Student: The target is a LuxR-type helix-turn-helix domain protein from an unclassified Mesorhizobium. Its sequence is MLFAQSTIFGANGCGAETMERPPIEEIPNLSTRERECILWTARGKSSWEMGKILNISENTVNFHMKNVMRKLGAGSRTVAAIKAVSFGILELEEVVTATELSSGDD

The starting design, a 72-residue minibinder, is PSEEEKRKRFKTFVLEIARLLRKDADEDVIREFKKLVEKYGHIGMIDEAIEWAKEEGNDYLADFLKKVRDLQ

Here is the predicted structure of the unmutated complex.
């Protein structure tokens, strides 16, 4: 009986009281490739560059990015990248740790 | 991490966001970026980031950061 927890309580929440409820902040489940693509997007890479880095076609990168944007509710790659950090999918440190983003070397 | 390292990481992040902007940032980008800056407690550094952008000759980034600062 200890597992007879009242999961059914959820059915009692008709939602009227949560009219202004915050968005469900559950972290979207990104595949390994999707996470890699959004990470490199946040680091400023194009689809072509990501294809080179990940050894996949540019079209495959675009497919992953479409899925990421859909999962994050983002209308652009830039918004998706920002949301990925906000949701905790990416840590700010890992986005900026790539100091090899040749911002002055090349 | 030290305060200097946090500042460098924030500056780097701001510069990487600028690479994503390319042209005009739309309102959604500005709003989401402001939320992120507020979440990490770096909003007080926005004026410093504007000066960094001007020193690098990146007026585009400086204008973006002003829009983030001024967003209400």
């Amino acid at each position: 009986m200890l597992f007879a927890q009242s999961t059914i309580f959820g059915a009692n929440g008709c939602g009227a009281e949560t009219m202004e409820r915050p968005p469900i902040e559950e972290i979207p489940n990104l595949s390994t490739r999707e996470r890699e693509c959004i990470l490199w997007t946040a680091r400023g890479k194009s689809s072509w560059e990501m294809g080179k880095i990940l050894n996949i076609s540019e079209n495959t990168v675009n497919f992953h990015m479409k899925n990421v944007m859909r999962k994050l509710g983002a209308g652009s790659r830039t918004v998706a990248a920002i949301k990925a950090v906000s949701f905790g999918i990416l840590e700010l440190e890992e986005v900026v740790t790539a100091t090899e983003l040749s911002s002055g070397d090349d | 991490p030290s305060e200097e390292e946090k500042r460098k990481r924030f500056k780097t992040f701001v510069l990487e966001i600028a690479r994503l902007l390319r042209k005009d940032a739309d309102e959604d980008v500005i709003r989401e970026f402001k939320k992120l800056v507020e979440k990490y407690g770096h909003i007080g550094m926005i004026d410093e980031a504007i000066e960094w952008a001007k020193e690098e000759g990146n007026d585009y980034l400086a204008d973006f950061l002003k829009k983030v600062r001024d967003l209400q």

Where does it sit?

Tutor: Its first two helices lie on a mostly helical patch of the target, including nonpolar V79, I82, V85, L92 and V96 and polar T78, K83, S86 and E93. Every structure and outcome here is computed, with nothing measured in a lab. Swaps name binder residues, and each variant is compared with the working design, the best so far.

Student: In helix 1, F13 rests on the target's L92 and V96, while R19 grazes R43 and G44. In helix 2, L36 covers I82, V85 and S86. Could F13I/R19L/L36Y tighten the predicted hold?

Tutor: No, the modelled hold is looser, with no reliable pose. Tyrosine may crowd the space leucine fills, though the three swaps can't be separated.

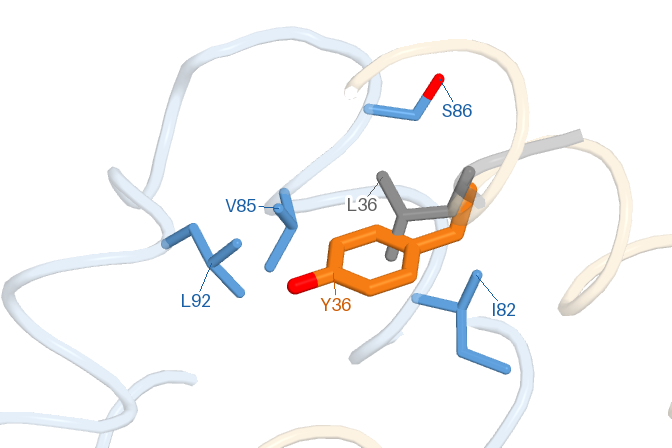
L36Y laid onto the earlier pose near I82, V85, S86 and L92, with the old side chain gray, the new orange and target residues blue. The close-ups each come from a single predicted structure, whose polar contacts are dashed; the discussion ignores those that don't recur across predictions.

Student: L36N/K39P changes that leucine and also K39, which hydrogen-bonds to the target's S86 backbone. How would you summarise the effect?

Tutor: Reduced predicted binding, and an uncertain placement. Asparagine suits a greasy patch poorly, and proline probably disturbs helix 2 while giving up the hydrogen bond.

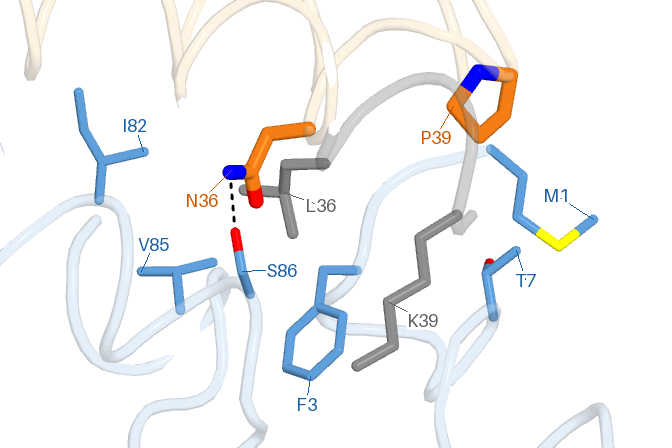
L36N/K39P with the target's I82, V85 and S86.

Student: R9 forms a salt bridge with the target's E93, T12 meets V96, and helix 2's V29 lies against T78 and V79. Is R9Y/T12I/V29N an upgrade?

Tutor: No, it's a predicted downgrade. With no dependable pose, the contacts can't say which swap hurts.

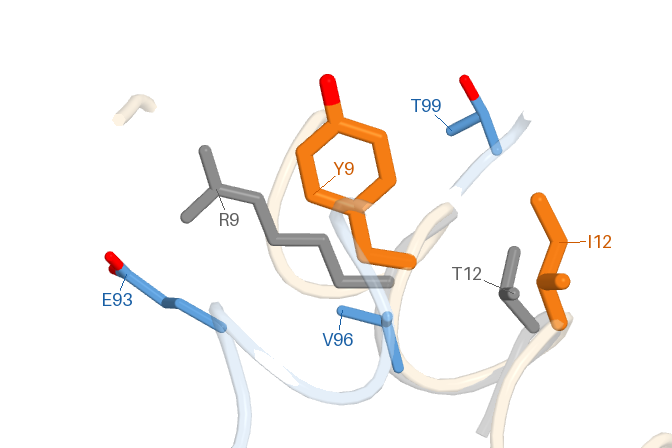
R9Y/T12I laid onto the earlier pose, beside the target's E93, V96 and T99.

Student: V29M/F33L alters that valine and F33, which only brushes the target's I82. Could it grip more tightly?

Tutor: No, a looser grip is expected, and the pose is unresolved. Methionine may be too long here, or losing the ring may unsettle the binder's core.

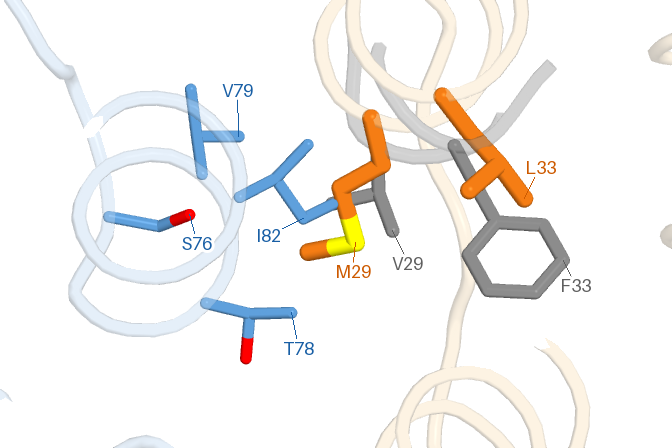
V29M/F33L near the target's S76, T78, V79 and I82.

Student: R9I/E16S replaces the arginine paired with the target's E93, and a helix 1 glutamate that skims R43. What happens to binding?

Tutor: It's predicted to be enhanced, and this becomes the working design. I9 settles on the target's L92, S16 lightly meets A42, G44 and T99, and the binder's F13 now reaches V85. Nonpolar packing and a smaller residue at 16 may together outweigh the salt bridge.

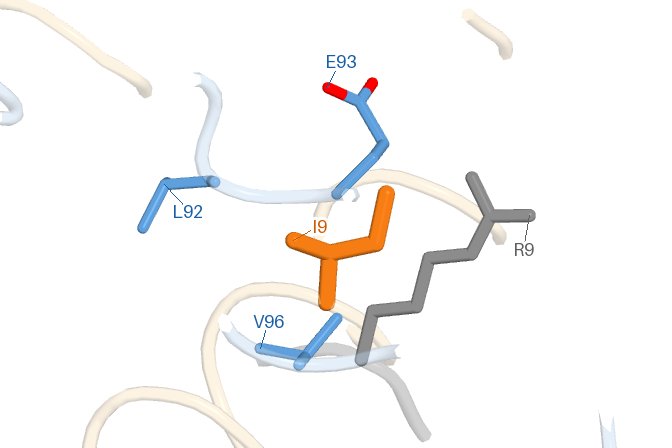
R9I beside the target's L92, E93 and V96.

Student: K8 has no lasting target contact, F13 now spans the target's V85, L92 and V95, and helix 2's Y40 leans on L92. Is K8R/F13L/Y40F an upgrade?

Tutor: No, the prediction is a sideways move, so it isn't kept. R8 stays uninvolved, L13 and F40 each touch L92, and the binder's F33 loses its packing against I82. The thinner contacts don't explain the level result.

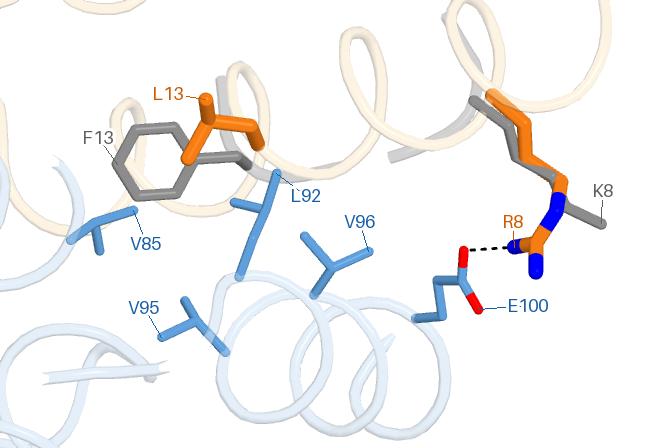
F13L/K8R with the target's V85, L92, V95, V96 and E100.

Student: S16 lies lightly by the target's A42, G44 and T99, and helix 2's E32 lies along I82 and K83. Could S16A/E32V tighten the hold?

Tutor: No, the computed hold loosens. A16 just brushes A42, V32 keeps both neighbours, and the binder's I17 gains packing on I82. Perhaps the loss is glutamate's charge near K83, or serine's hydroxyl.

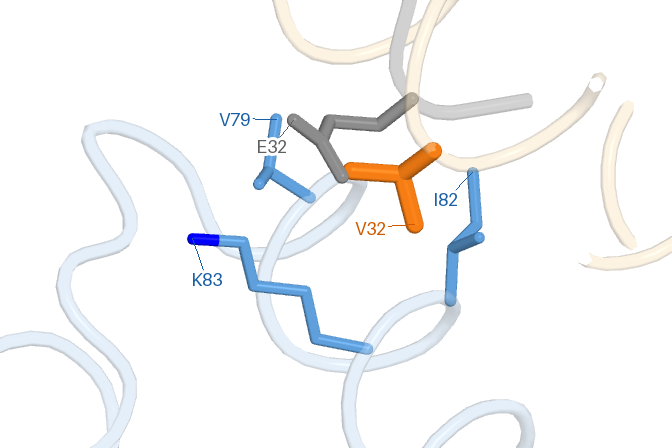
E32V beside the target's V79, I82 and K83.

Student: What does F13V/K39T do? It replaces the ring on the target's V85, L92 and V95, and the lysine bonded to S86.

Tutor: It reduces predicted binding. V13 reaches only L92 and T39 has no stable partner, although the binder's I17 gains I82. Both replacements may be too short, but L13 shrank to the same contact without an overall cost, which casts suspicion on the lost hydrogen bond.

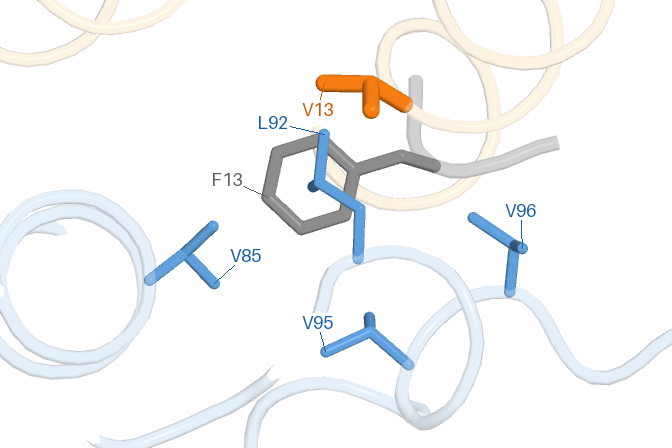
F13V with the target's V85, L92, V95 and V96.

Student: S16Y/E32I revisits the serine near the target's A42 and G44, and the glutamate on I82 and K83. An upgrade?

Tutor: No, a large predicted downgrade, without a trustworthy pose. Tyrosine probably needs more room than position 16 offers, and the charge at 32 is gone too.

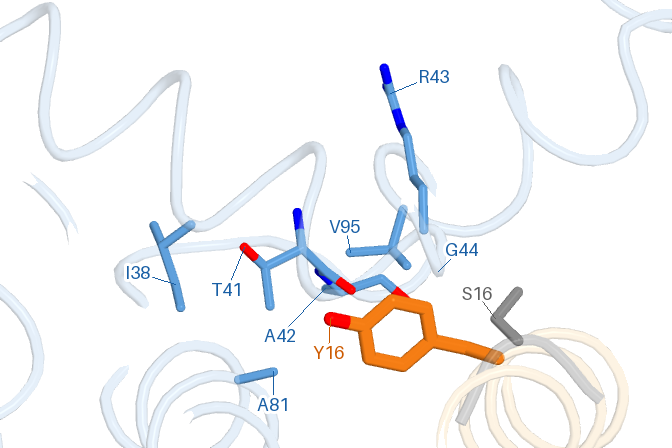
S16Y laid onto the earlier pose, near the target's T41, A42, R43 and G44.

Student: Helix 1's L20 sits against the target's T41, G44 and T78, and Y40 against L92. Could L20S/Y40M hold more tightly?

Tutor: No, the modelled hold stays similar, and the working design stands. S20 hydrogen-bonds to T78 through its backbone, and M40 still covers L92. Leucine's bulk at 20 seems dispensable.

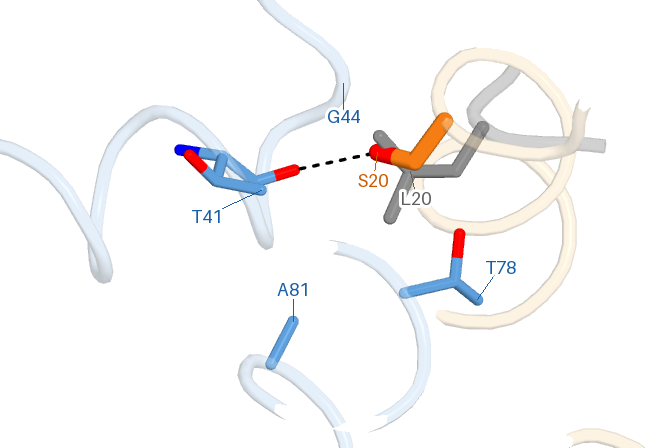
L20S beside the target's T41, G44, T78 and A81.

Student: I9 touches the target's L92, E32 touches I82 and K83, and F33 now presses on I82. How does I9W/E32D/F33L come out?

Tutor: With reduced predicted binding and no settled pose. Tryptophan may be oversized, aspartate keeps the charge with less reach, and leucine may underfill the ring's space. Any could contribute.

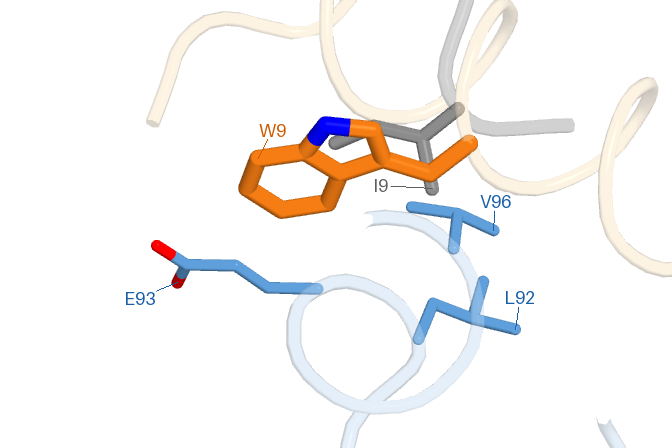
I9W near the target's L92, E93 and V96.

Student: Helix 1's I17 only grazes the target's I82, beside E32 on I82 and K83. Does I17E/E32Q improve on the working design?

Tutor: No, it's a steep downgrade in the prediction, and the placement is unclear. A charge at 17, near nonpolar I82 and the binder's own core, is plausibly costly, as is neutralising 32.

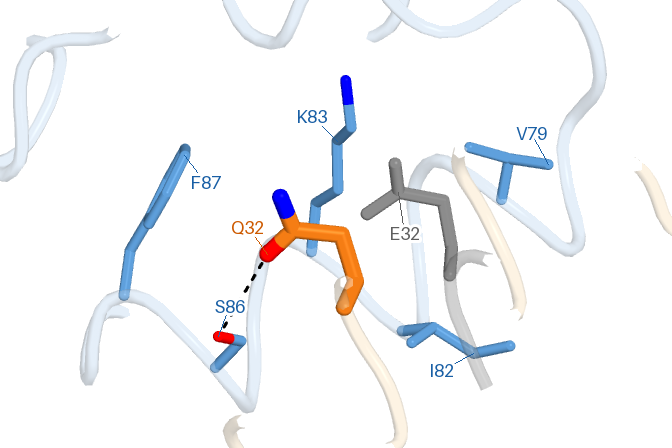
E32Q with the target's V79, I82, K83 and S86.

Student: L21 in helix 1 skims the target's T78, and H42 in helix 3 makes no regular contact. Could L21I/H42F tighten the hold?

Tutor: Yes, a tighter hold is predicted, and both swaps join the working design. I21 still only skims T78, while F42 lands on L92. Extra nonpolar cover there is the likelier cause, though neither swap appears alone.

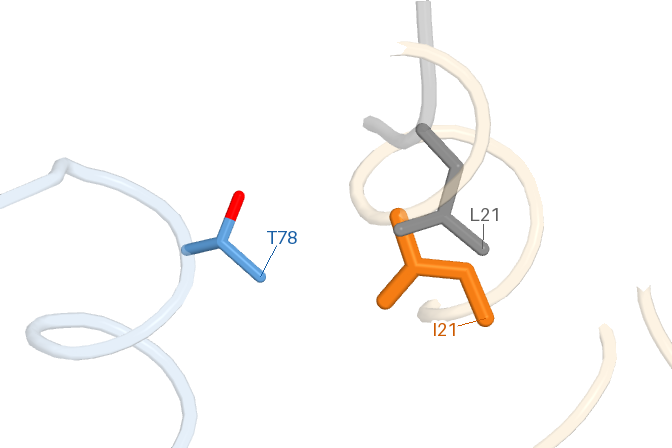
L21I beside the target's T78.

Student: I17 brushes the target's A42 and I82, and L20 lies on T41, G44 and T78. What's the consequence of I17A/L20I?

Tutor: Binding is expected to weaken. A17 loses touch with the target, while I20 meets A42 and T78, with a backbone hydrogen bond to the latter. Since serine was tolerated at 20, a cavity left by alanine at 17 is a reasonable suspect.

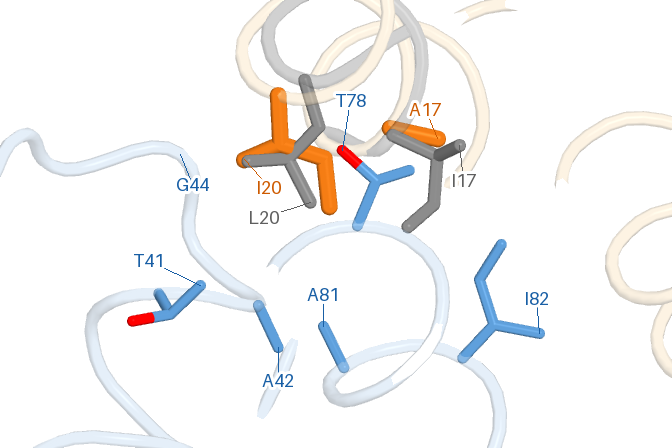
L20I/I17A among the target's T41, A42, G44, T78 and I82.

Student: I9L/F33H changes the isoleucine on the target's L92 and the ring on I82. Is that an upgrade?

Tutor: No, a major predicted downgrade, with no convincing pose. Polar histidine in a greasy spot looks more disruptive than exchanging isomers at 9, but that is an inference.

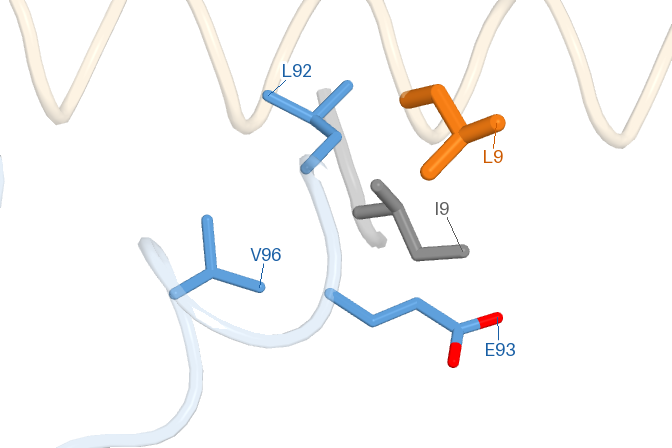
I9L near the target's L92, E93 and V96.

Student: I17 and L20 still have the neighbours just described, and Y40 now lies on the target's V85 and L92, hydrogen-bonding to V85's backbone. Could I17L/L20P/Y40F strengthen the hold?

Tutor: Yes, the computed hold is tighter, so all three carry forward. L17 grazes A42, P20 fits against G44 and T78, and F40 keeps V85 and L92 without the hydrogen bond. Compact proline may suit this close approach late in helix 1, though the credit is shared.

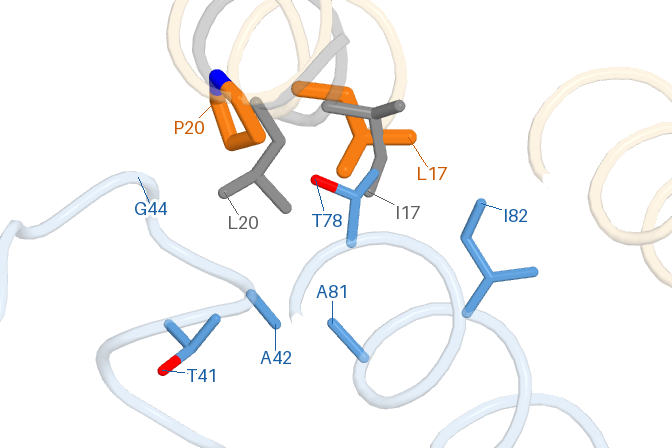
L20P/I17L among the target's T41, A42, G44, T78 and I82.

Student: V29 rests on the target's T78 and V79, while the binder's I43, in helix 3, has no persistent contact. How would you sum up V29S/I43E?

Tutor: Greatly enhanced predicted binding, making it the working design. S29 touches just T78, and E43 stays off the target. The binder's P20 gains a backbone hydrogen bond to T78, and its loop residue D24 meets S76 and bonds to R77's backbone. A smaller residue at 29 may let that loop approach, which fits the setbacks with larger asparagine and methionine. E43 could also help indirectly.

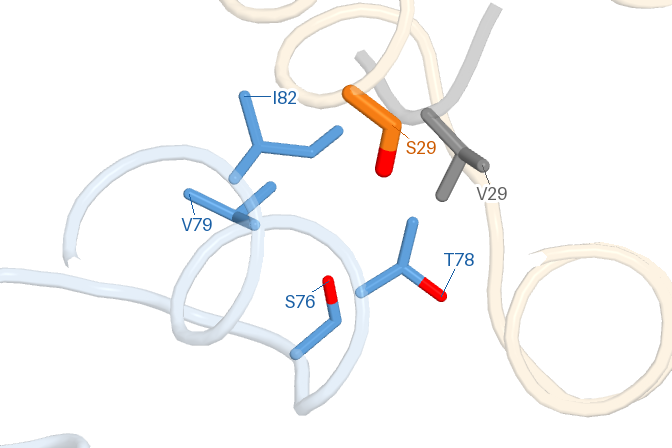
V29S beside the target's S76, T78, V79 and I82.

Student: F13 covers the target's V85, L92 and V95, I21 brushes T78, and helix 2's D28 brushes V79. Is F13Y/I21Q/D28S an upgrade?

Tutor: No, it's predicted to be far worse, and the pose is uncertain. A hydroxyl pushed into that nonpolar patch could be costly, as could polar glutamine at 21.

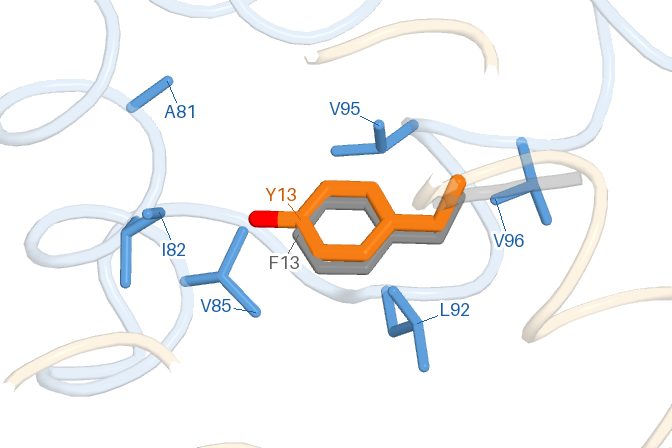
F13Y with the target's I82, V85, L92, V95 and V96.

Student: P1, at the binder's tip, has no steady partner. I9 lies on the target's L92 and V96, and L36 on I82 and V85. Could P1W/I9K/L36M tighten the hold?

Tutor: No, the modelled hold is much looser. W1 reaches L92 and E93, but K9 merely grazes E93 and V96, and M36 grazes I82 and S86. The binder also loses S16's bond to A42, and P20's packing and D24's backbone bond at T78. Weakening the nonpolar anchors probably shifts the whole interface.

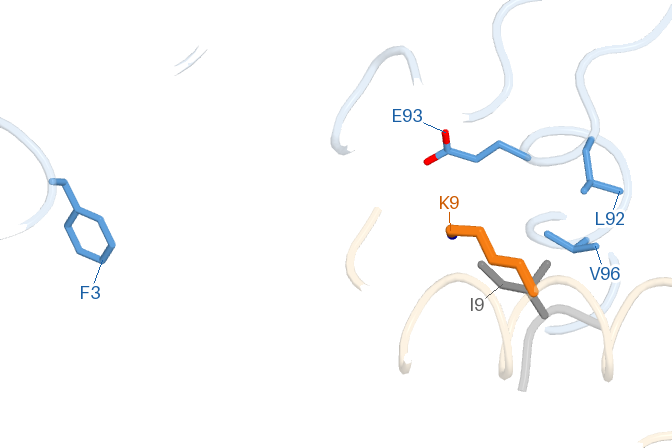
I9K near the target's L92, E93 and V96.

Student: Which design is best overall?

Tutor: The one carrying R9I/E16S/I17L/L20P/L21I/V29S/Y40F/H42F/I43E, with a confidently modelled interface and far better predicted binding than the start. Its sequence is PSEEEKRKIFKTFVLSLARPIRKDADEDSIREFKKLVEKFGFEGMIDEAIEWAKEEGNDYLADFLKKVRDLQ

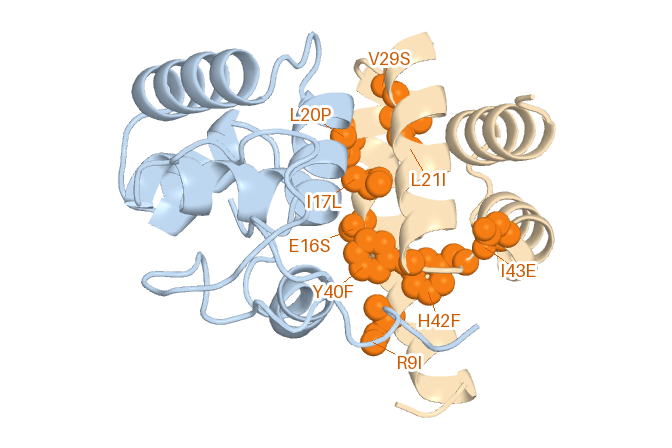
The whole final complex, with the target pale blue, the binder pale orange and side chains that differ from the start as orange spheres.

Student: So what does this target want from a binder?

Tutor: The predictions favor nonpolar cover of the target's I82, V85, L92, V95 and V96, supplied by the binder's I9, F13, F33, L36, F40 and F42, with T12 alongside. Position 40 accepts several largely nonpolar side chains.

They also favor small residues at binder positions 16, 20 and 29, where the chains come close. S16 bonds to the target's A42 backbone, P20 and D24 bond to T78, and R19 bonds to G44's backbone and pairs with E49. Along helix 2, they favor keeping E32 beside K83 and K39 reaching S86's backbone.

The swaps mostly to avoid are bulk at 16 or 29, charged or oversized residues at 9, polar groups at 13, 33 or 36, a tiny or charged residue at 17, and replacing E32 or K39. Since the swaps come in groups, each of these preferences remains an inference.